# Mutations of a nanobody modelled against L-ectoine synthase

The target was L-ectoine synthase from Pseudomonas: MFVRNKSDIEKTAHFVEWGAGTSHRLLTEKDGMGYTVCHTVVRAGTESLLHYRNHLEACYCIAGEGEIEDMEGNVYPIRPGDIYVLDQHDRHYLRGGKDQDLILVSVFNPPLKGDERHNLNDASGSAY

The starting nanobody, numbered sequentially along its chain, was: EVQLVESGGGLVQAGGSLRLSCVASGITLDDSSMAWYRQPPGNERDWVATIGRRRIRYADSVKGRFTVSRDNAKNTLYLQMNSLEPEDTATYYCWDDFHQIWGQGTLVTVSS

Structure prediction before any mutation:
């Protein structure tokens, strides 16, 4: 049994920041739980095209607002209390709100190692 | 093979304008978030602007002066740069966020 706060990991490789947001990886592969839990911020005004080929993902919105769009052009608003689920490794667009950050609890299985990055400045970077 | 090729750089006097182009091959641009970055001489790359399917963002230093756009039929990303200042001197790169690839860059020099 343990307790961990996101401030405990902010100076480690398990905190990842990029132009569209932040990811605090609070549980990782080495914790042995079989899944990862993140505190995720998607910055207001941002948009990312994402494709998690190696992990399933579910995201629960705890604050703010945003939207998710599938590859058929369907746009779903995301508000506190909503969960969205990428159960087919779905390629999707993820957006923060126009004026508010979207704050998510993100769950991945299998777990992340914890240091995976979206590097906007490195052509060798990849989606997980 | 996926490639991004920038063009339109050159020498311009302060207060002038340039339009940069980035032509993509091997991908379709309308699925991705595309960005412009710039690297001033002797410095790190700085983010300039991003255009996605439904969102456009600018760095504070270029708001109101630069406009990012794209023409999906030509598979081309643009950066219209107006009211250029010497501080805008840099090599400008386009970036495809989804494919994680850079173009080769085009040099912009703004003389005082």
């Amino acid at each position: 049994m343990f307790v961990r706060n996101k401030s405990d990991i902010e100076k480690t490789a398990h905190f990842v920041e990029w132009g569209a947001g932040t990811s605090h990886r609070l549980l990782t592969e080495k914790d042995g739980m079989g899944y990862t839990v993140c505190h995720t911020v998607v910055r207001a005004g941002t948009e990312s095209l994402l494709h998690y080929r190696n992990h399933l993902e579910a995201c629960y919105c705890i604050a703010g607002e945003g939207e998710i769009e599938d590859m058929e052009g369907n746009v779903y608003p995301i508000r506190p209390g909503d969960i969205y689920v990428l159960d087919q490794h779905d390629r999707h667009y993820l957006r923060g709100g126009k004026d508010q950050d979207l704050i998510l609890v993100s769950v991945f299985n299998p777990p992340l190692k914890g240091d995976e990055r979206h590097n906007l400045n490195d052509a060798s970077g990849s989606a997980y | 093979e996926v490639q991004l090729v920038e063009s339109g750089g050159g020498l311009v006097q302060a207060g002038g304008s340039l339009r940069l182009s980035c032509v993509a091959s091997g991908i379709t641009l309308d699925d991705s978030s595309m960005a412009w970055y710039r690297q001033p001489p002797g410095n790190e790359r700085d983010w300039v602007a991003t255009i996605g399917r439904r969102r456009i963002r600018y760095a504070d230093s270029v708001k109101g002066r630069f406009t990012v756009s794209r023409d999906n039929a030509k598979n081309t990303l643009y950066l219209q740069m107006n009211s250029l200042e010497p501080e805008d001197t840099a090599t400008y790169y386009c970036w495809d966020d989804f494919h994680q690839i850079w173009g080769q860059g085009t040099l912009v020099t703004v003389s005082s």

All structures and binding changes were computed by a model that scores predicted interfaces, and none was measured.

## p.Arg57Gly + p.Phe98Asn

With these two mutations the binder was predicted to bind more tightly, and it became the incumbent. In its CDR2, Arg57 had rested on target Gly45 and Thr46, whereas glycine only grazed Gly45. In CDR3, Phe98 had lain against target Leu49, His51 and Arg91, whereas asparagine brushed Leu49, Arg91 and Tyr93.

The pose shifted. Binder Ser33 settled against target Glu47, binder Tyr37 reached target Gly19, and binder Glu44 paired with target Arg117, while binder Arg54 lost its salt bridge to target Glu69. Removing bulk may have allowed a better overall fit, but neither mutation could be credited alone.

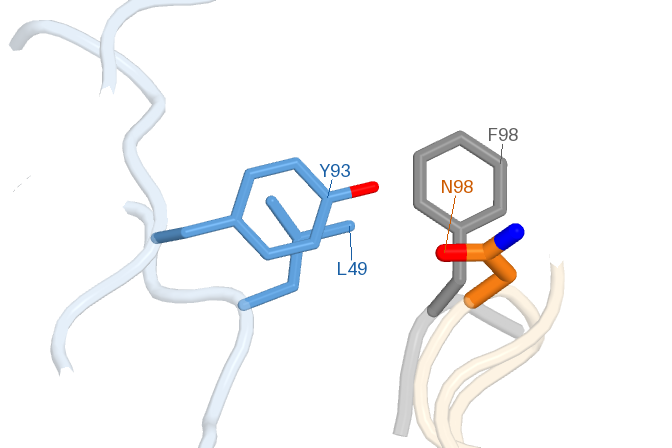
Close-up of p.Phe98Asn near target Leu49 and Tyr93, with the old binder laid onto the new pose (old side chain gray, new orange, target blue). These views use one predicted model apiece and draw its polar contacts as dashes; the discussion ignores those that don't recur across predictions.

## p.Arg55Tyr + p.Asp97Asn

This pair produced a large predicted loss, and no reliable pose was found. In the incumbent, CDR2 Arg55 lay along target Gly45 to Glu47, Arg95, Gly97 and Lys98, formed a salt bridge with Glu67 and hydrogen-bonded to the Gly96 backbone. CDR3 Asp97 sat against target Ser48 and Leu49, bonding to the latter's backbone. Both mutations removed a charge, and their effects could not be separated.

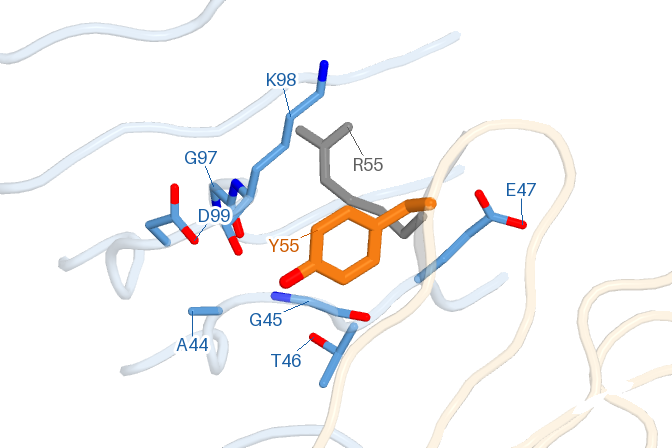
The p.Arg55Tyr mutation, laid onto the earlier pose, near target Gly45, Glu47 and Lys98.

## p.Asn98Gly

The modelled interaction was essentially unchanged, and the incumbent stayed. Glycine gave up the faint contacts of asparagine with target Leu49, Arg91 and Tyr93. A few others lapsed, including the salt bridge from binder Glu44 to target Arg117. Asparagine had apparently contributed little.

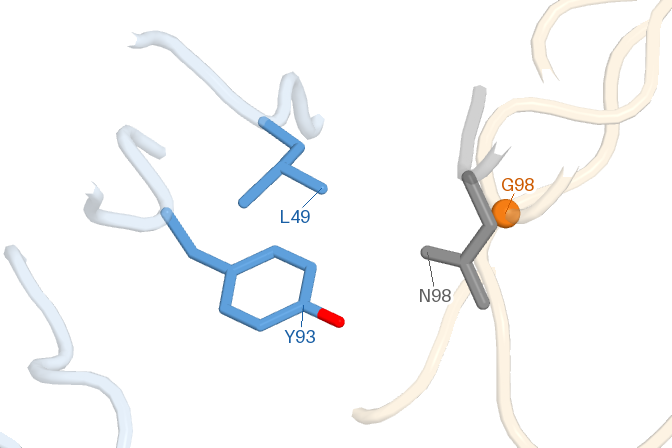
Close-up of p.Asn98Gly with target Leu49 and Tyr93.

## p.Arg55Leu

The variant was predicted to bind more weakly. Leucine still touched target Gly45 and Arg95 but could form neither the Glu67 salt bridge nor the Gly96 hydrogen bond. Binder Trp47 also left target Arg43, and binder Arg54 lost its backbone hydrogen bond with target Glu47. New links, including a salt bridge from binder Lys63 to target Asp99, apparently did not compensate in this background.

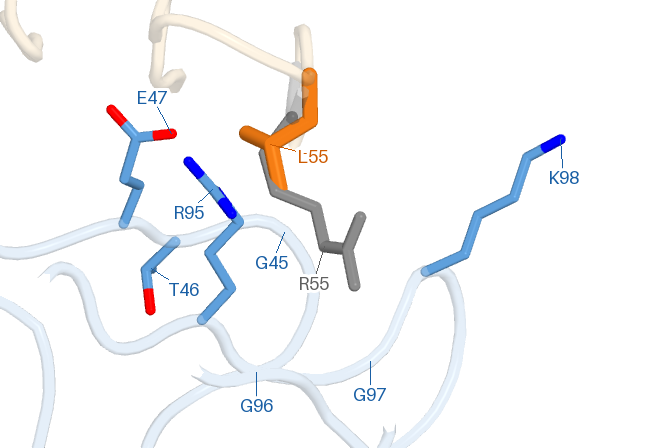
Close-up of p.Arg55Leu with target Gly45, Arg95 and Gly96.

## p.Asn98Asp

Aspartate brought a predicted gain and was carried forward. Where asparagine had only skimmed the surface, it pressed against target Tyr93 and hydrogen-bonded to it. A carboxylate is a good acceptor for a tyrosine hydroxyl, which plausibly outweighed the loss of the bonds from binder Ser33 to the target Glu47 backbone and from binder Glu44 to target Arg117.

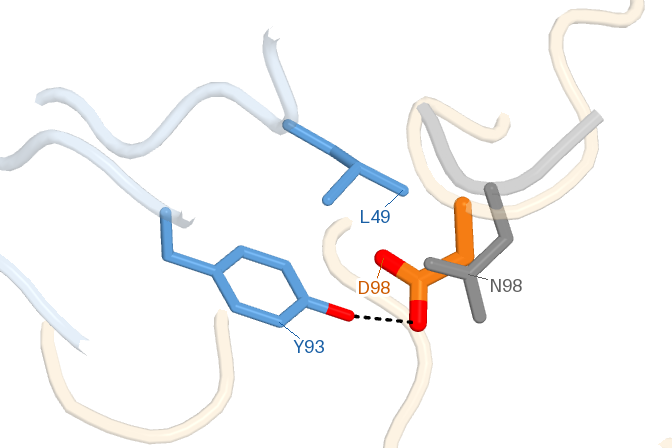
Close-up of p.Asn98Asp beside target Leu49 and Tyr93.

## p.Gly57Arg

Restoring the original arginine made the modelled interaction far weaker, with no dependable pose. Glycine had only just reached target Gly45. Since arginine had been accommodated in the starting design, the shifted pose may have left too little room for it.

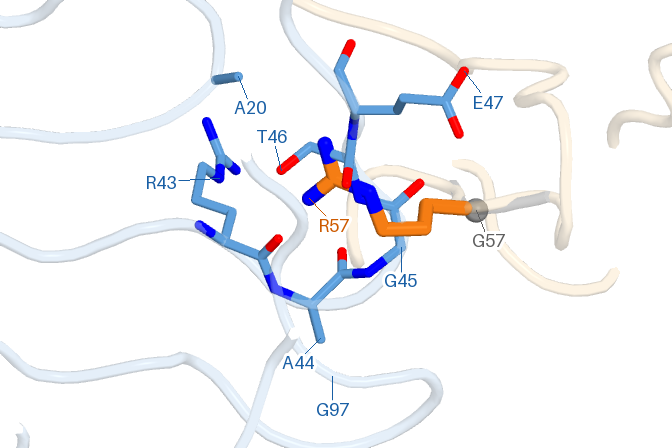
The p.Gly57Arg mutation, laid onto the earlier pose, near target Arg43, Gly45 and Thr46.

## p.Arg55Glu

This charge reversal was far inferior by the score, and the binder could not be placed with confidence. Arginine had paired with target Glu67 and bonded to the Gly96 backbone. Glutamate would instead face Glu67 and Glu47 with a like charge, so repulsion was a likely cause.

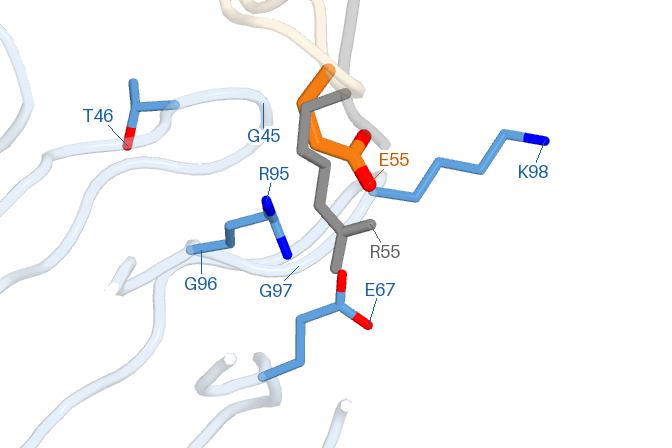
Close-up of p.Arg55Glu with target Glu67, Arg95 and Gly96.

## p.Gln100Lys

Lysine at this CDR3 position was superior by the score, giving a new incumbent. Glutamine had made only glancing contact with target Leu49 and the loop from Ala123 to Ser126. Lysine hydrogen-bonded to the Leu49 backbone and lay against Ala123, although binder Arg53 came away from target Tyr93. Its greater reach and terminal amine probably turned a loose contact into a defined one.

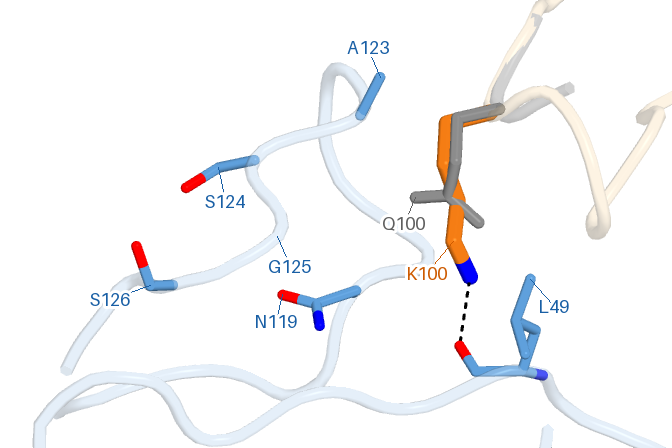
Close-up of p.Gln100Lys with target Leu49, Ala123 and Ser126.

## p.Asp97Asn + p.Asp98Leu

Together these mutations were predicted to weaken binding greatly. Asn97 lay against target Ser48 and Leu49 but lacked the hydrogen bond that aspartate had made to the Leu49 backbone. Leu98 rested on Leu49 and gave up the bond to target Tyr93. Nonpolar contact seemed a poor substitute for these polar links, though each mutation's share was unknown.

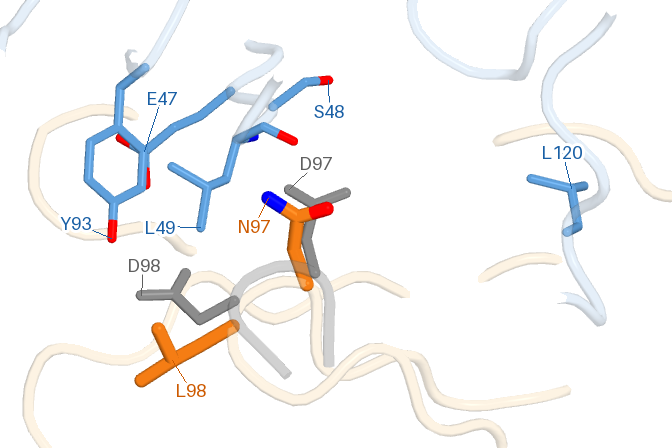
Close-up of p.Asp97Asn + p.Asp98Leu with target Ser48, Leu49 and Tyr93.

## p.Ser33Pro

Predicted binding held level, and serine was retained at this CDR1 position. It had both touched and hydrogen-bonded to target Glu47. Proline lost the bond but kept the contact and also reached target Tyr93, apparently an even exchange.

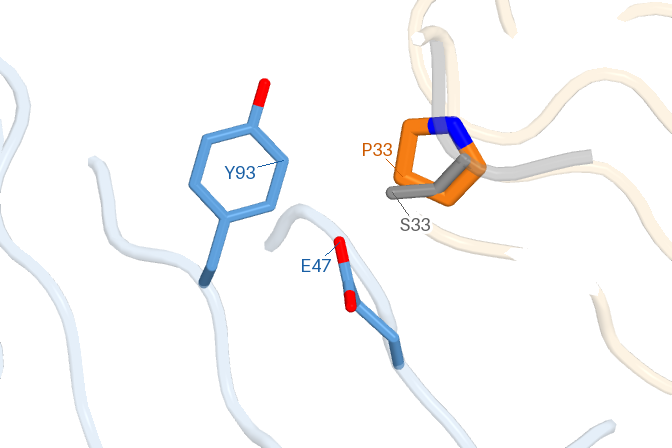
Close-up of p.Ser33Pro with target Glu47 and Tyr93.

## p.Arg55Leu

Repeated on the incumbent that now carried Asp98 and Lys100, this mutation gave no clear predicted gain or loss and was not adopted. Leucine again lacked the bonds to target Glu67 and Gly96, but it touched Thr46 as well as Gly45 and Arg95. Binder Ser33 bonded to the target Glu47 backbone, and binder Trp47 and Arg53 gained contact with target Gly45 and Tyr93, respectively. These additions may have offset the losses, suggesting that the value of Arg55 depended on the rest of the interface.

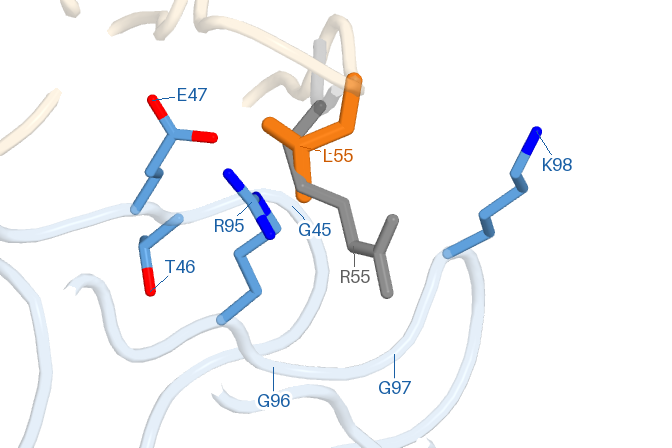
Close-up of p.Arg55Leu with target Gly45, Thr46 and Arg95.

## p.Trp95Tyr

By the score this variant matched the incumbent, which remained in place. CDR3 Trp95 had rested on target Leu120. Tyrosine did the same and added a hydrogen bond to that residue's backbone. Either aromatic ring seemed sufficient to cover the leucine.

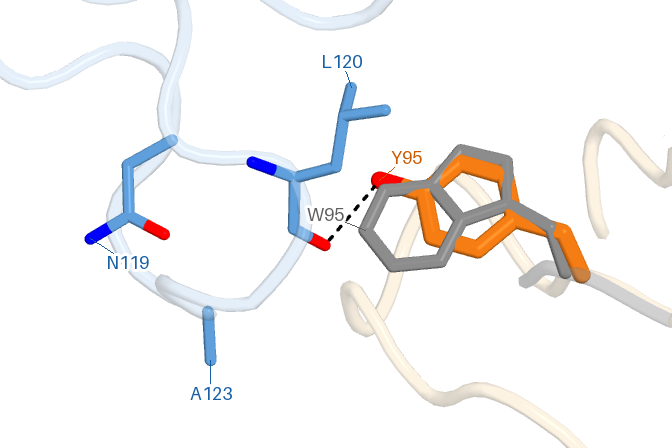
Close-up of p.Trp95Tyr with target Asn119, Leu120 and Ala123.

## p.Asp97Tyr

A large predicted loss followed, and the model found no convincing pose. Aspartate had fitted against target Ser48 and bonded to the Leu49 backbone. A bulky ring probably could not preserve that close approach to the strand.

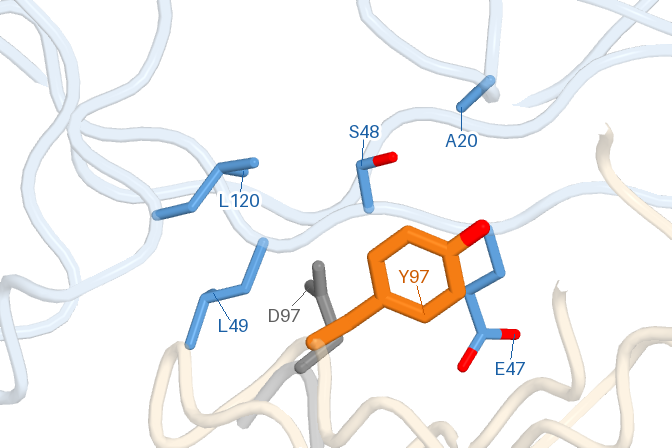
Close-up of p.Asp97Tyr with target Glu47, Ser48 and Leu49.

## p.Arg53His

Histidine left the modelled interaction about as strong and was not kept. CDR2 Arg53 had formed a salt bridge with target Glu69 while lying near the like charge of target Arg95. Histidine lost both, preserved the backbone hydrogen bond with target Glu47, and lay against Glu47 and Tyr93, bonding to the latter. These changes appeared to cancel.

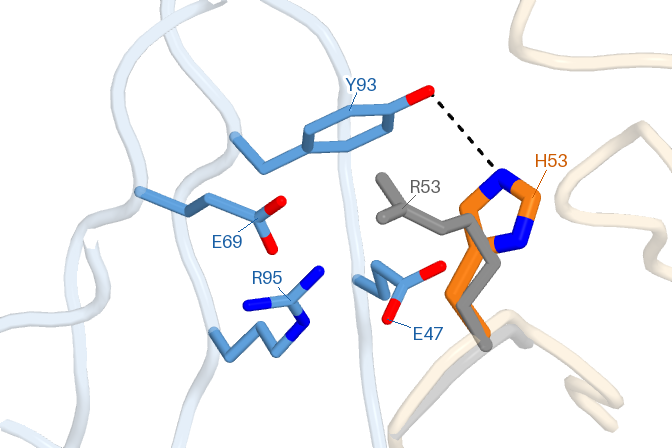
Close-up of p.Arg53His with target Glu47, Glu69, Tyr93 and Arg95.

## p.Arg53Ala + p.Arg55Tyr

The double mutant was predicted to bind much more weakly and had no trustworthy pose. It removed the side chains that paired with target Glu69 and Glu67. Each arginine had been replaceable singly, by histidine and leucine respectively, so the cause could have been their joint loss or these particular substitutes. Tyr55 had now featured in two large losses, but never alone.

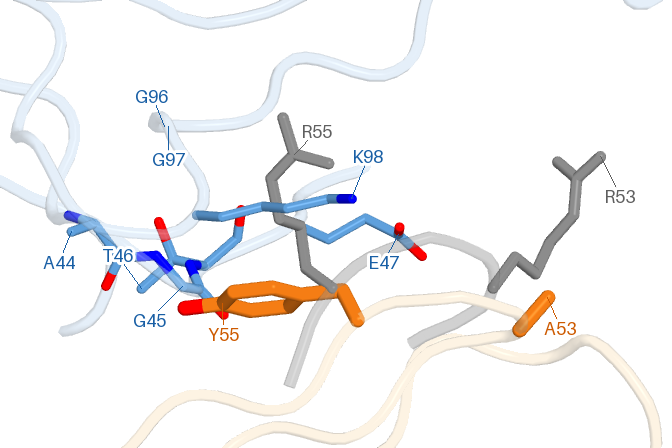
The p.Arg53Ala + p.Arg55Tyr variant, laid onto the earlier pose, near target Gly45, Glu47 and Gly96.

## p.Thr50Lys

The modelled interaction became far weaker, and its geometry was uncertain. CDR2 Thr50 had sat directly against target Thr46, in a space that was probably too tight for a long, charged side chain.

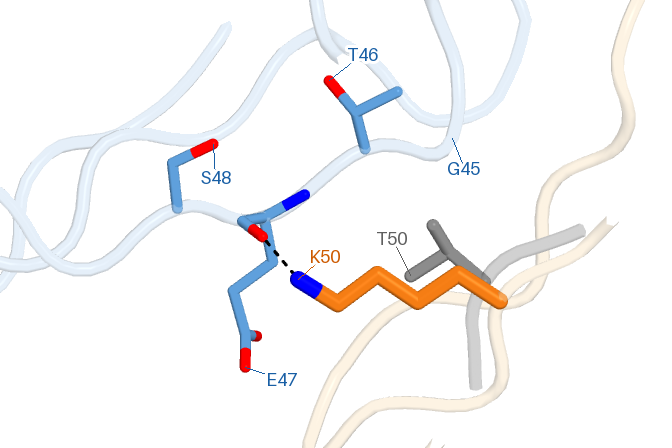
Close-up of p.Thr50Lys with target Gly45, Thr46 and Glu47.

## p.Lys100Val

Valine was inferior by the score. It lost both the hydrogen bond to the target Leu49 backbone and the contact with Ala123, and merely grazed Gly125. As with glutamine earlier, the result suggested that this position benefited from a donor long enough to engage the strand.

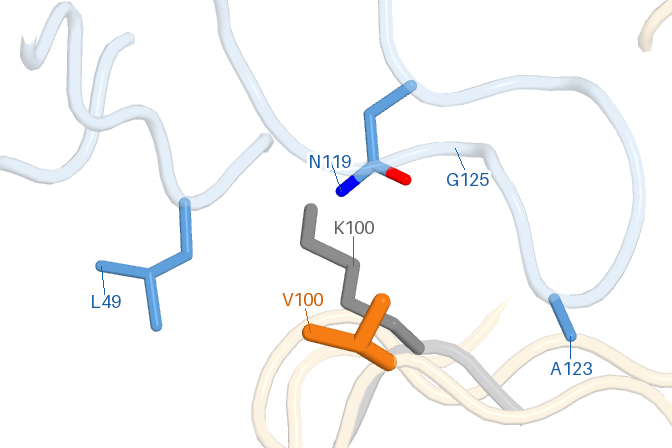
Close-up of p.Lys100Val with target Leu49, Ala123 and Gly125.

## p.Gly52Leu

Predicted binding fell sharply, with no settled pose. CDR2 Gly52 had only lightly touched target Glu47, so lost contacts did not explain the result. Leucine may have crowded the strand or distorted the loop whose next residues bonded to it.

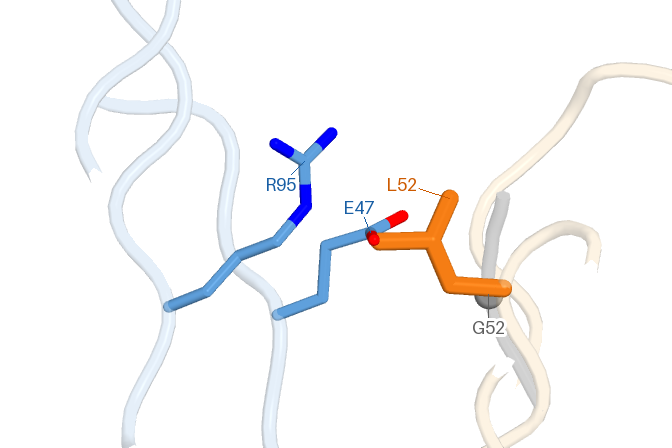
The p.Gly52Leu mutation, laid onto the earlier pose, near target Glu47 and Arg95.

## p.Arg55Asp

Aspartate caused a large predicted loss and, like glutamate, yielded no reliable pose. Leucine had forfeited the bonds to target Glu67 and Gly96 at much lower cost, so the added negative charge near target Glu47 and Glu67 was the likelier problem.

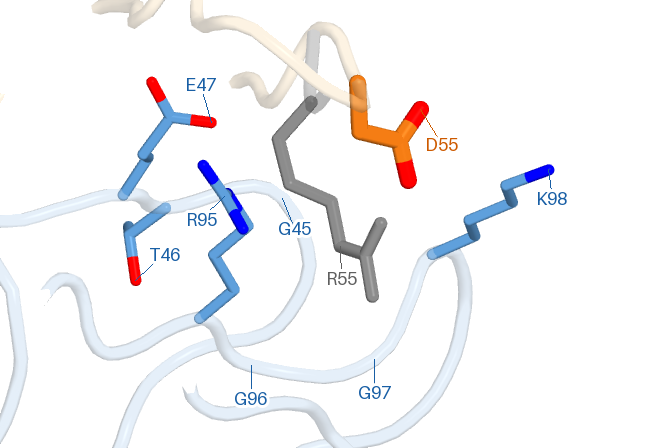
Close-up of p.Arg55Asp with target Glu47, Arg95 and Gly96.

## The final design and what the target favored

The best design carried p.Arg57Gly + p.Phe98Asp + p.Gln100Lys. It was predicted to bind far more tightly than the starting nanobody, with a confidently modelled interface.

Its sequence was: EVQLVESGGGLVQAGGSLRLSCVASGITLDDSSMAWYRQPPGNERDWVATIGRRRIGYADSVKGRFTVSRDNAKNTLYLQMNSLEPEDTATYYCWDDDHKIWGQGTLVTVSS

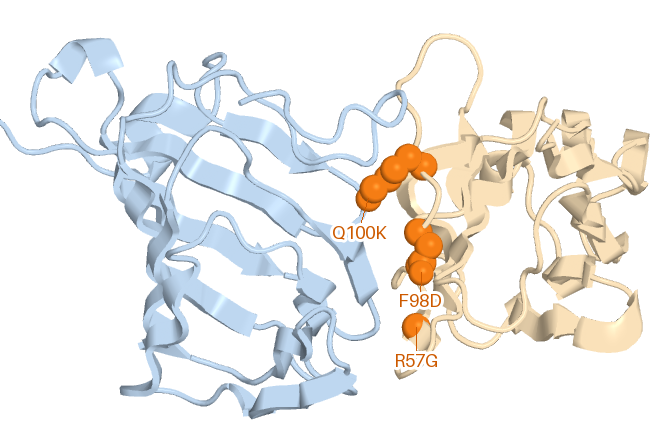
The whole final complex, with the target pale blue, the binder pale orange and the side chains that differ from the start as orange spheres.

The predictions favored a binder that followed the target strand from Thr46 to Leu49 closely. CDR2 Arg53 and Arg54 made backbone hydrogen bonds with target Glu47 and paired with Glu69 and Glu67, respectively. Arg55 also paired with Glu67 and was the most dependable residue tried at its position. In CDR3, the model preferred aspartate at 97 for the target Leu49 backbone, an acceptor such as aspartate at 98 for target Tyr93, and a long donor such as lysine at 100 for Leu49 and Ala123.

Aromatic residues completed the interface. Binder Trp95 and framework Trp102 covered target Leu120, while framework Tyr37 and Trp47 met target Gly19. Proline at binder position 33, histidine at 53 and tyrosine at 95 were each tolerated without benefit. The predictions argued against acidic residues at binder position 55, larger side chains at 50, 52, 57 and 97, valine at 100, and removing both CDR3 aspartates together.